Scientist: The target is an EVE domain-containing protein from Thermotogae, possibly just one domain of it: MRIAKSRSWEAFRTGREHGVWGCNRKRYGNWKPGERLVFFIENNGVAICEITGEQFESDEIIWEDNLFPNRIKFSCSNVLEGKSGAELQASIKKILREGYGPTYGTLILFGTEIPEELEKKIEELI

The starting nanobody, numbered sequentially along its chain, is: QVQLQESGGGLVEAGGSLRLSCLGSGLISSLRSVGWFRQAPGKEREFVASIRWDSGSTNYADSVKGRFTISRDNAKNTVYLQMSSLKPEDTAVYYCAGLTRSRDQVWGQGTQVTVSS

Folding the sequences together gives this model.
């Protein structure tokens, strides 16, 4: 399981329409097709997704404000907004804080695999 | 080590149906997820559908939603792709693929699907 963060709903929806997510760093090098990908979208959204291709580089312009040339393909089965999205995001963050600790944000920042015991708890919620 | 073997490919007319099978040589239930990918001549391999073994949750590419159905049969150690309303654009080699619990990928050899108009 990997957790990614989108700063905006607009950036997330644009990436989803193209089936790709992106960053400026070589973050996705050990991400594998079939792994769960969970997005936190602002403070009120959760997307339940799966990695569908290995890392690639692209010059295709997708987002208006940045190229983000390091890409990963993904597909989503569910997207939660509003109250239910905010509640699920908060519940997942609680699991991460209690099991990993107050620095759990580094798992998201670096795209690190979520520890298996925490992944199991998160999978029960989603 | 799980090995994957596809079967059920062939020639079919547009609007027709076909069922692909993916048989495991070891317990396919040892995989986190099993899916189908396809590659047309001169194109990149693309995602088609997947099923997570533990939850049974499915995912589909937008191009196949409502036409293709992925399913599993534990007793037969097999994953299926039921393809309906086939189009010439669905012509490709279809690969079964899985992700192990150690995040290794397993690929079948592929099966040819050809949709004639």
């Amino acid at each position: 399981m990997r957790i990614a963060k989108s700063r905006s709903w607009e950036a997330f929806r644009t990436g989803r329409e193209h089936g790709v997510w992106g960053c400026n760093r070589k973050r996705y090098g050990n991400w594998k097709p079939g792994e769960r990908l969970v997005f936190f979208i602002e403070n009120n959204g959760v997307a339940i997704c799966e990695i569908t291709g290995e890392q690639f580089e692209s010059d295709e312009i997708i987002w208006e404000d940045n190229l983000f040339p390091n890409r990963i393909k993904f597909s989503c089965s569910n997207v939660l907004e509003g109250k239910s999205g905010a509640e699920l995001q908060a519940s997942i963050k609680k699991i991460l804080r209690e099991g990993y600790g107050p620095t759990y944000g580094t798992l998201i920042l670096f795209g690190t695999e979520i520890p298996e015991e925490l992944e199991k708890k998160i999978e029960e919620l989603i | 080590q799980v090995q994957l073997q596809e079967s059920g490919g062939g020639l079919v007319e547009a609007g027709g149906s076909l069922r692909l099978s993916c048989l495991g040589s070891g317990l396919i239930s040892s995989l986190r997820s099993v899916g189908w990918f396809r590659q047309a001549p001169g194109k990149e391999r693309e995602f088609v559908a997947s099923i997570r073994w533990d939850s049974g949750s499915t995912n589909y590419a937008d191009s196949v939603k409502g036409r293709f159905t992925i399913s599993r049969d534990n007793a037969k150690n097999t994953v299926y792709l039921q393809m309906s309303s086939l189009k010439p654009e669905d012509t490709a080699v279809y690969y079964c693929a899985g992700l192990t619990r150690s995040r290794d990928q397993v690929w079948g050899q592929g099966t040819q699907v050809t949709v004639s108009s």

Colleague: All the structures and effects on binding here are computed predictions, not measurements.

Scientist: What is the expected outcome of Leu99Arg in the binder?

Colleague: Binding is likely far weaker than in the starting design. Leu99, in CDR3, rests against Gly34 and Glu35 on a target strand, and with arginine no reliable complex emerges. A nearby glutamate might seem to invite a positive charge, but this spot may need a compact, nonpolar side chain.

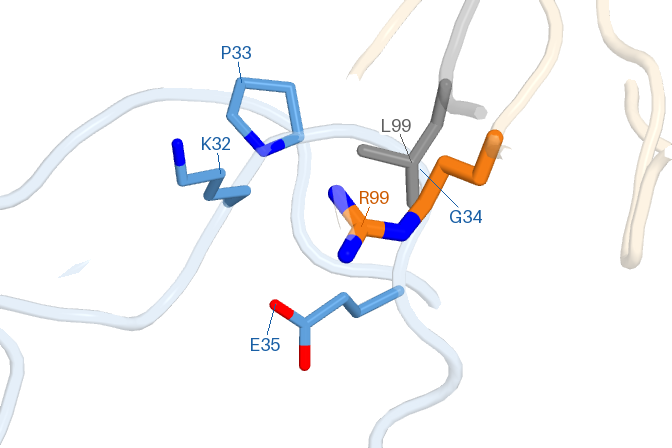
Leu99Arg near target Lys32, Pro33, Gly34 and Glu35, with the old side chain gray, the new one orange and target residues blue. Throughout, dashed lines are the polar contacts of just the one model drawn; the description keeps to bonds found in a majority of the models.

Scientist: Does Arg32Tyr make it bind better?

Colleague: Yes, predicted binding goes up. In CDR1, Arg32 forms a salt bridge with Glu119 on a target helix. Tyrosine hydrogen-bonds to that glutamate and also lies against it, which may make a closer fit. Elsewhere, binder Ser33 comes to rest on target Gly34, while binder Asn59 gives up a hydrogen bond to target Ser75. This variant becomes the parent.

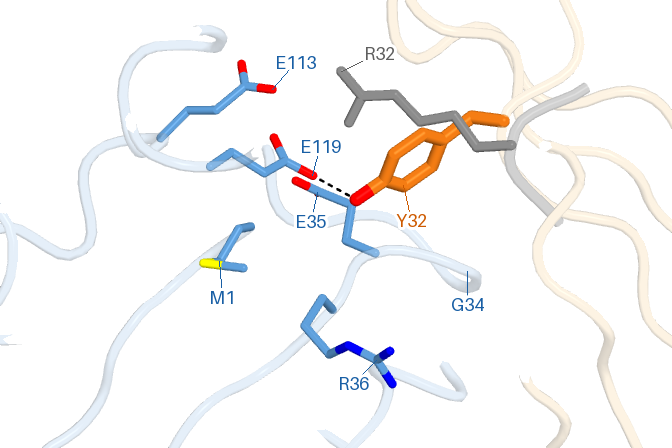
Arg32Tyr with target Met1, Gly34, Glu35, Arg36, Glu113 and Glu119.

Scientist: With Tyr32Gly, would it hold on more firmly?

Colleague: No, far less firmly, the prediction says, and the binder's placement becomes uncertain. Glycine has no side chain to bond with or lean on target Glu119, and it may also loosen CDR1. Tyr32 stays.

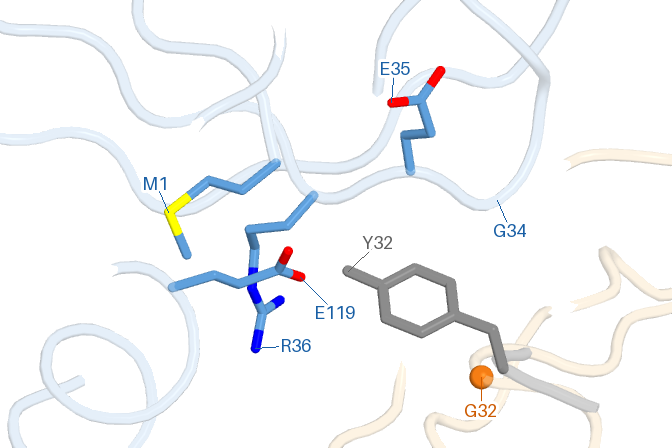
Tyr32Gly with target Met1, Gly34, Glu35, Arg36 and Glu119.

Scientist: Is the Ser33Asn variant predicted to bind more strongly?

Colleague: Yes, it appears to. This CDR1 position keeps its contact with target Gly34, and asparagine adds a hydrogen bond to Glu50 on a target strand. The longer side chain probably brings a donor within reach of that carboxylate. The parent now carries Arg32Tyr/Ser33Asn.

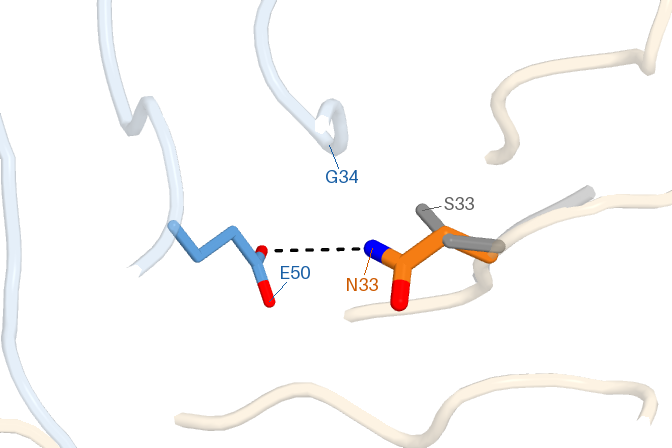
Ser33Asn beside target Gly34 and Glu50.

Scientist: Would Leu99Met hurt binding?

Colleague: Yes, it's predicted to hurt badly. In the parent, Leu99 nestles against target Lys32, Gly34 and Glu35, whereas methionine yields no trustworthy arrangement. Since both are hydrophobic, I infer that leucine's branched shape matters too.

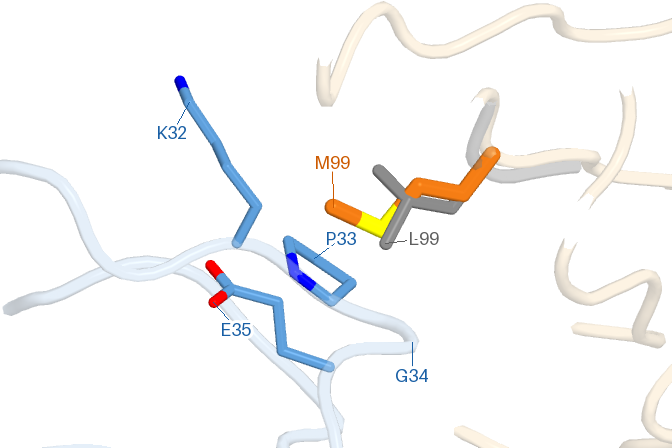
Leu99Met near target Lys32, Pro33, Gly34 and Glu35.

Scientist: How should Asn33Asp compare with the parent?

Colleague: It is likely much impaired, with no dependable binding position. Aspartate is about the size of asparagine, but it swaps the amide that donates to target Glu50 for a negative charge. Losing that bond and facing a like charge could explain the drop.

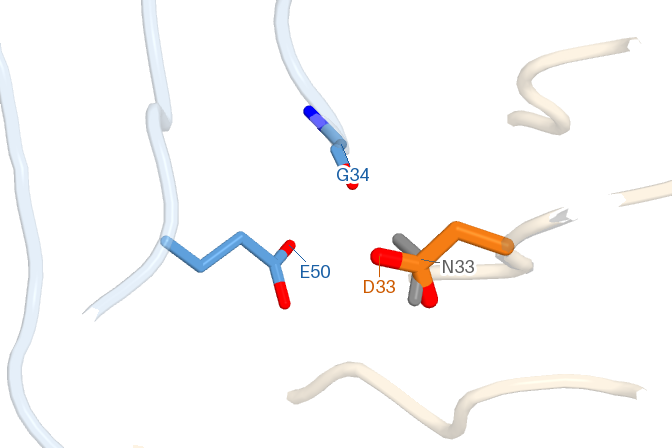
Asn33Asp, laid onto the earlier design's pose, beside target Gly34 and Glu50.

Scientist: Does Arg103Lys improve binding?

Colleague: No, predicted binding stays about the same. Arg103, in CDR3, forms salt bridges with target Glu35, Glu113 and Glu119, and lies against Glu35 and Glu113. Lysine keeps the bridges to Glu35 and Glu113 and still leans on Glu35. That suggests the positive charge matters more than the link to Glu119. The parent retains arginine.

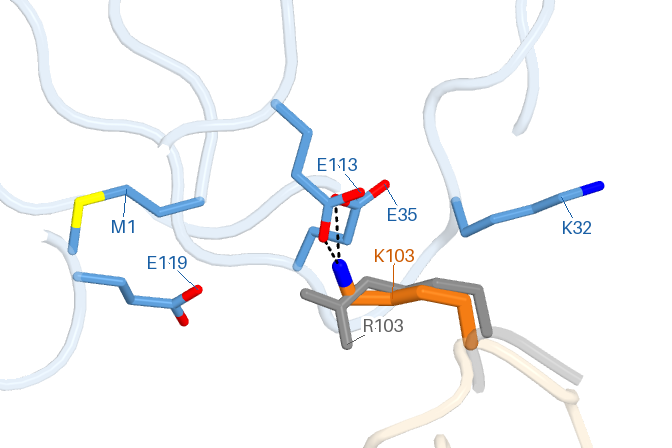
Arg103Lys with target Met1, Lys32, Glu35, Glu113 and Glu119.

Scientist: Would Leu99Gln give a firmer hold?

Colleague: No, a much weaker one is expected, and the complex cannot be modelled with confidence. Glutamine puts a polar amide where leucine meets target Lys32, Gly34 and Glu35. Like arginine and methionine, it may be unable to reproduce that close, nonpolar fit.

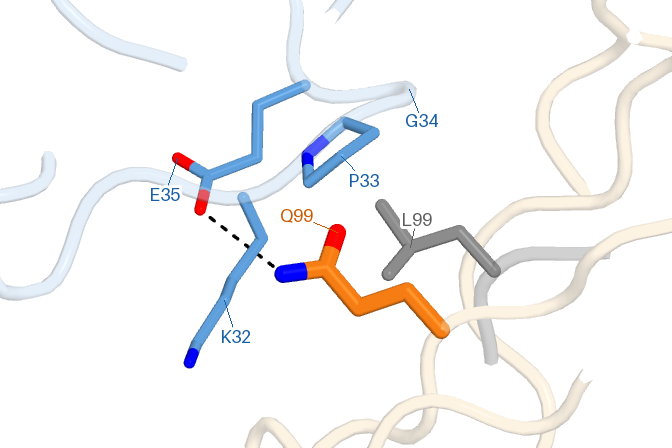
Leu99Gln near target Lys32, Pro33, Gly34 and Glu35.

Scientist: Is Tyr32Phe predicted to bind more strongly?

Colleague: No, it appears to bind more weakly. Removing the hydroxyl removes the hydrogen bond to target Glu119, and the remaining ring only grazes target Gly34. Binder Arg103 also loses its bridge to Glu119 and sits near the like-charged target Arg2. The ring seems enough to keep the binder in place, unlike glycine, but the hydroxyl appears to add to the hold. Tyr32 stays.

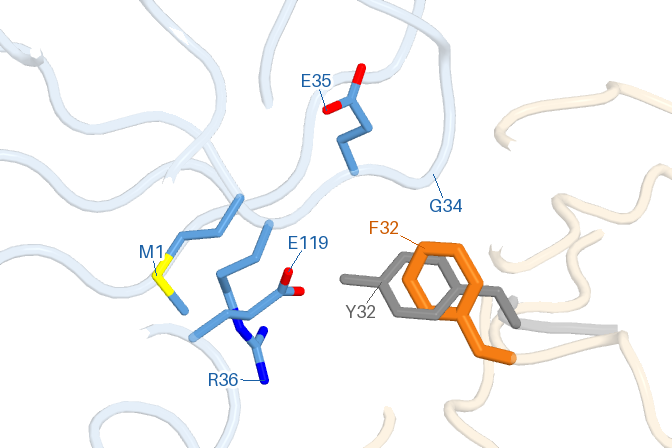
Tyr32Phe with target Met1, Gly34, Glu35, Arg36 and Glu119.

Scientist: Would Arg103Ser hurt how it sticks?

Colleague: Yes, severely, according to the prediction, which finds no convincing placement. Serine is short and neutral, so it cannot replace the salt bridges to target Glu35, Glu113 and Glu119. Either the lost reach or the lost charge could be responsible.

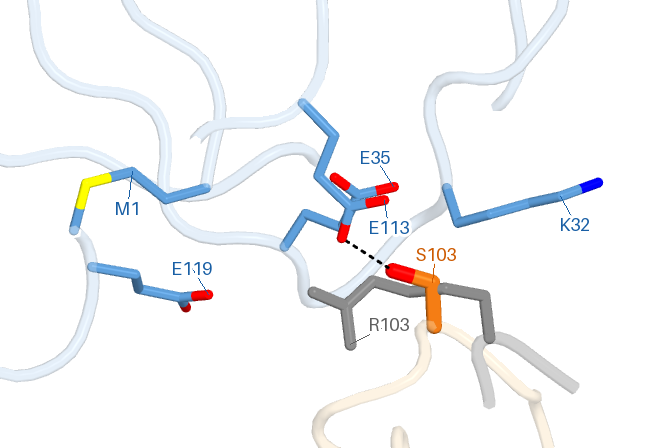
Arg103Ser with target Met1, Lys32, Glu35, Glu113 and Glu119.

Scientist: What is the expected outcome of Arg103Leu?

Colleague: Binding is likely far weaker than the parent's, again without a reliable complex. Leucine offers more bulk than serine but nothing to pair with the target's glutamates. With lysine tolerated, this acidic patch seems to want a long, positive side chain.

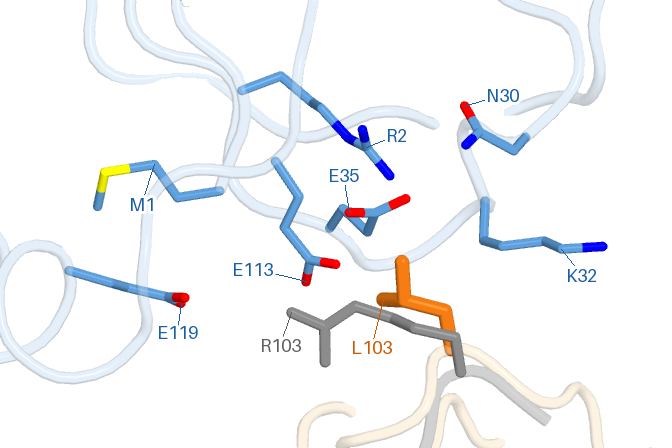
Arg103Leu, laid onto the earlier design's pose, with target Met1, Arg2, Asn30, Lys32, Glu35, Glu113 and Glu119.

Scientist: Does Leu99Ser help it bind?

Colleague: No, predicted binding is much worse, and the binder finds no clear position. Serine is probably too small and polar to cover target Lys32, Gly34 and Glu35. Longer and shorter replacements both fare badly, which points to a close fit for leucine.

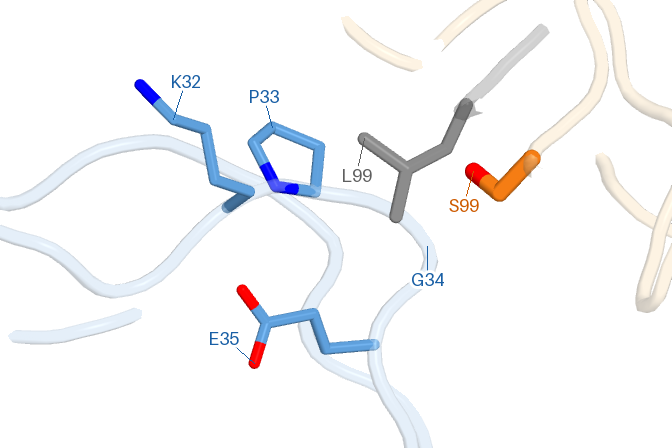
Leu99Ser near target Lys32, Pro33, Gly34 and Glu35.

Scientist: Would the binder grip more firmly with Asn33Trp?

Colleague: No, it is expected to grip far less firmly, with no credible docking. Tryptophan probably crowds the space by target Gly34 and cannot reproduce asparagine's bond to Glu50. As serine and asparagine both fit, the position seems to suit small, neutral, polar residues. The parent is unchanged.

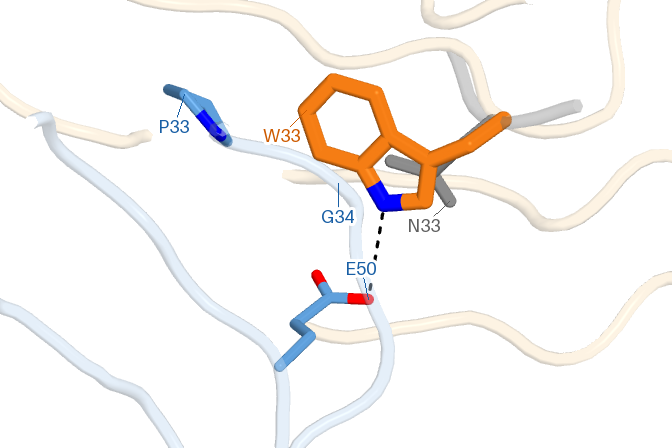
Asn33Trp with target Pro33, Gly34 and Glu50.

Scientist: Is the Arg52Phe variant predicted to bind more strongly?

Colleague: Yes, it appears stronger. In CDR2, Arg52 forms a salt bridge with target Glu123 but also presses against target Arg36, another positive charge. Phenylalanine gives up the bridge and lies against Arg36 and Glu50. Relief of repulsion, perhaps with a favorable ring-to-cation contact, may outweigh that loss.

Target Glu50 also gains contact with binder Phe47 and a hydrogen bond from binder Asn59. Binder Arg103 loses its bridge to target Glu119 and approaches target Arg2, as it does with Tyr32Phe, so that shift alone need not weaken predicted binding. The parent now includes Phe52.

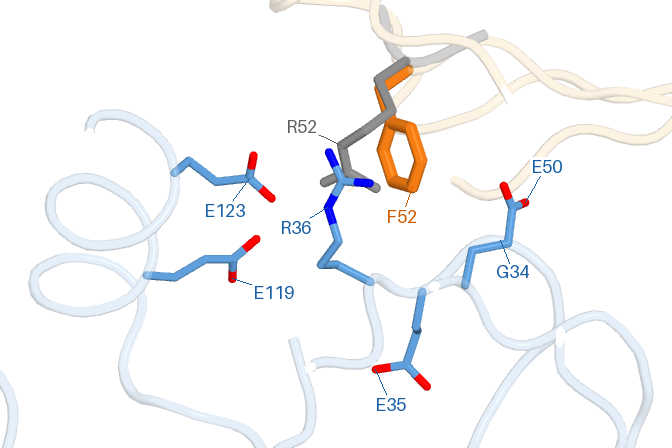
Arg52Phe with target Gly34, Glu35, Arg36, Glu50, Glu119 and Glu123.

Scientist: Would Asn59Gly hurt binding?

Colleague: No, it is predicted to have no real effect. Asn59, in CDR2, hydrogen-bonds to target Glu50 and to the backbone of target Ser75, and rests against that serine. Glycine merely brushes Glu50, and binder Asn33 loses its bond to Glu50 too. A new hydrogen bond from the backbone of binder Tyr60 to Ser75 may compensate, though the contacts don't fully explain the tolerance. The parent keeps Asn59.

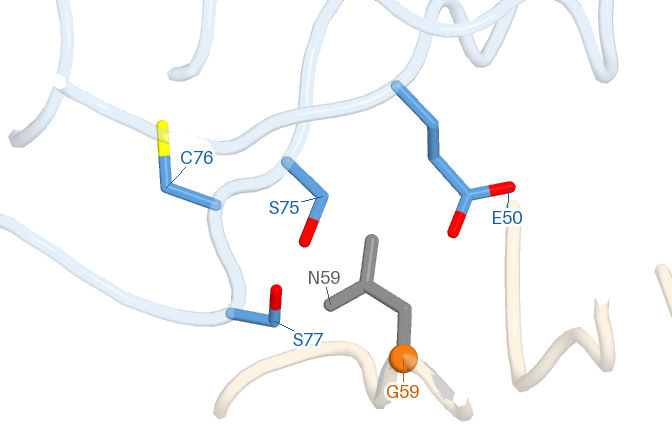
Asn59Gly with target Glu50, Ser75, Cys76 and Ser77.

Scientist: Which design comes out best overall?

Colleague: Arg32Tyr/Ser33Asn/Arg52Phe, which has a confidently modelled interface and is predicted to bind far better than the starting nanobody. Its sequence is: QVQLQESGGGLVEAGGSLRLSCLGSGLISSLYNVGWFRQAPGKEREFVASIFWDSGSTNYADSVKGRFTISRDNAKNTVYLQMSSLKPEDTAVYYCAGLTRSRDQVWGQGTQVTVSS

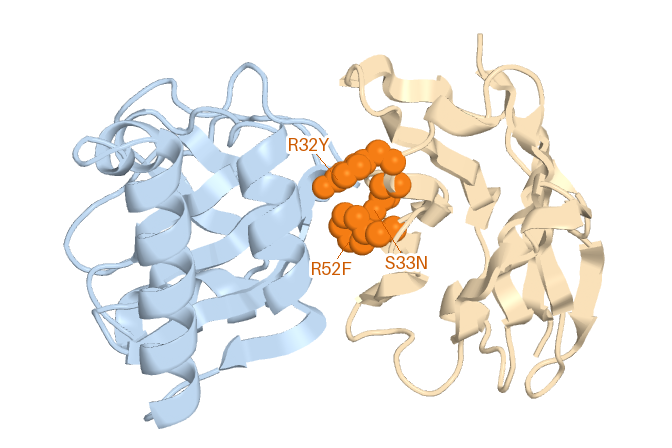
The whole final complex, with the target pale blue, the binder pale orange and the side chains that differ from the start as orange spheres.

Scientist: So what does this target want from a binder?

Colleague: The predictions favor leucine at binder position 99, against target Lys32, Gly34 and Glu35, and arginine or lysine at 103, pairing with target Glu35 and Glu113. In CDR1, they favor tyrosine at 32, with its hydroxyl reaching target Glu119, and asparagine at 33, a small, neutral donor beside target Gly34 and Glu50. At 52, they prefer an uncharged aromatic ring against target Arg36.

Binder position 59 seems more forgiving. Binder Glu44 pairs with target Lys73, Phe47 rests on target Glu50, Thr52 and Ser75, Ser50 bonds to target Glu50, and Gln105 touches target Pro33, but no variant tests their importance.

The predictions argue against replacing the binder's Leu99, even with methionine, removing the charge at 103, stripping the hydroxyl or whole side chain from 32, putting an acidic or bulky residue at 33, or leaving a positive charge at 52 beside the target's Arg36.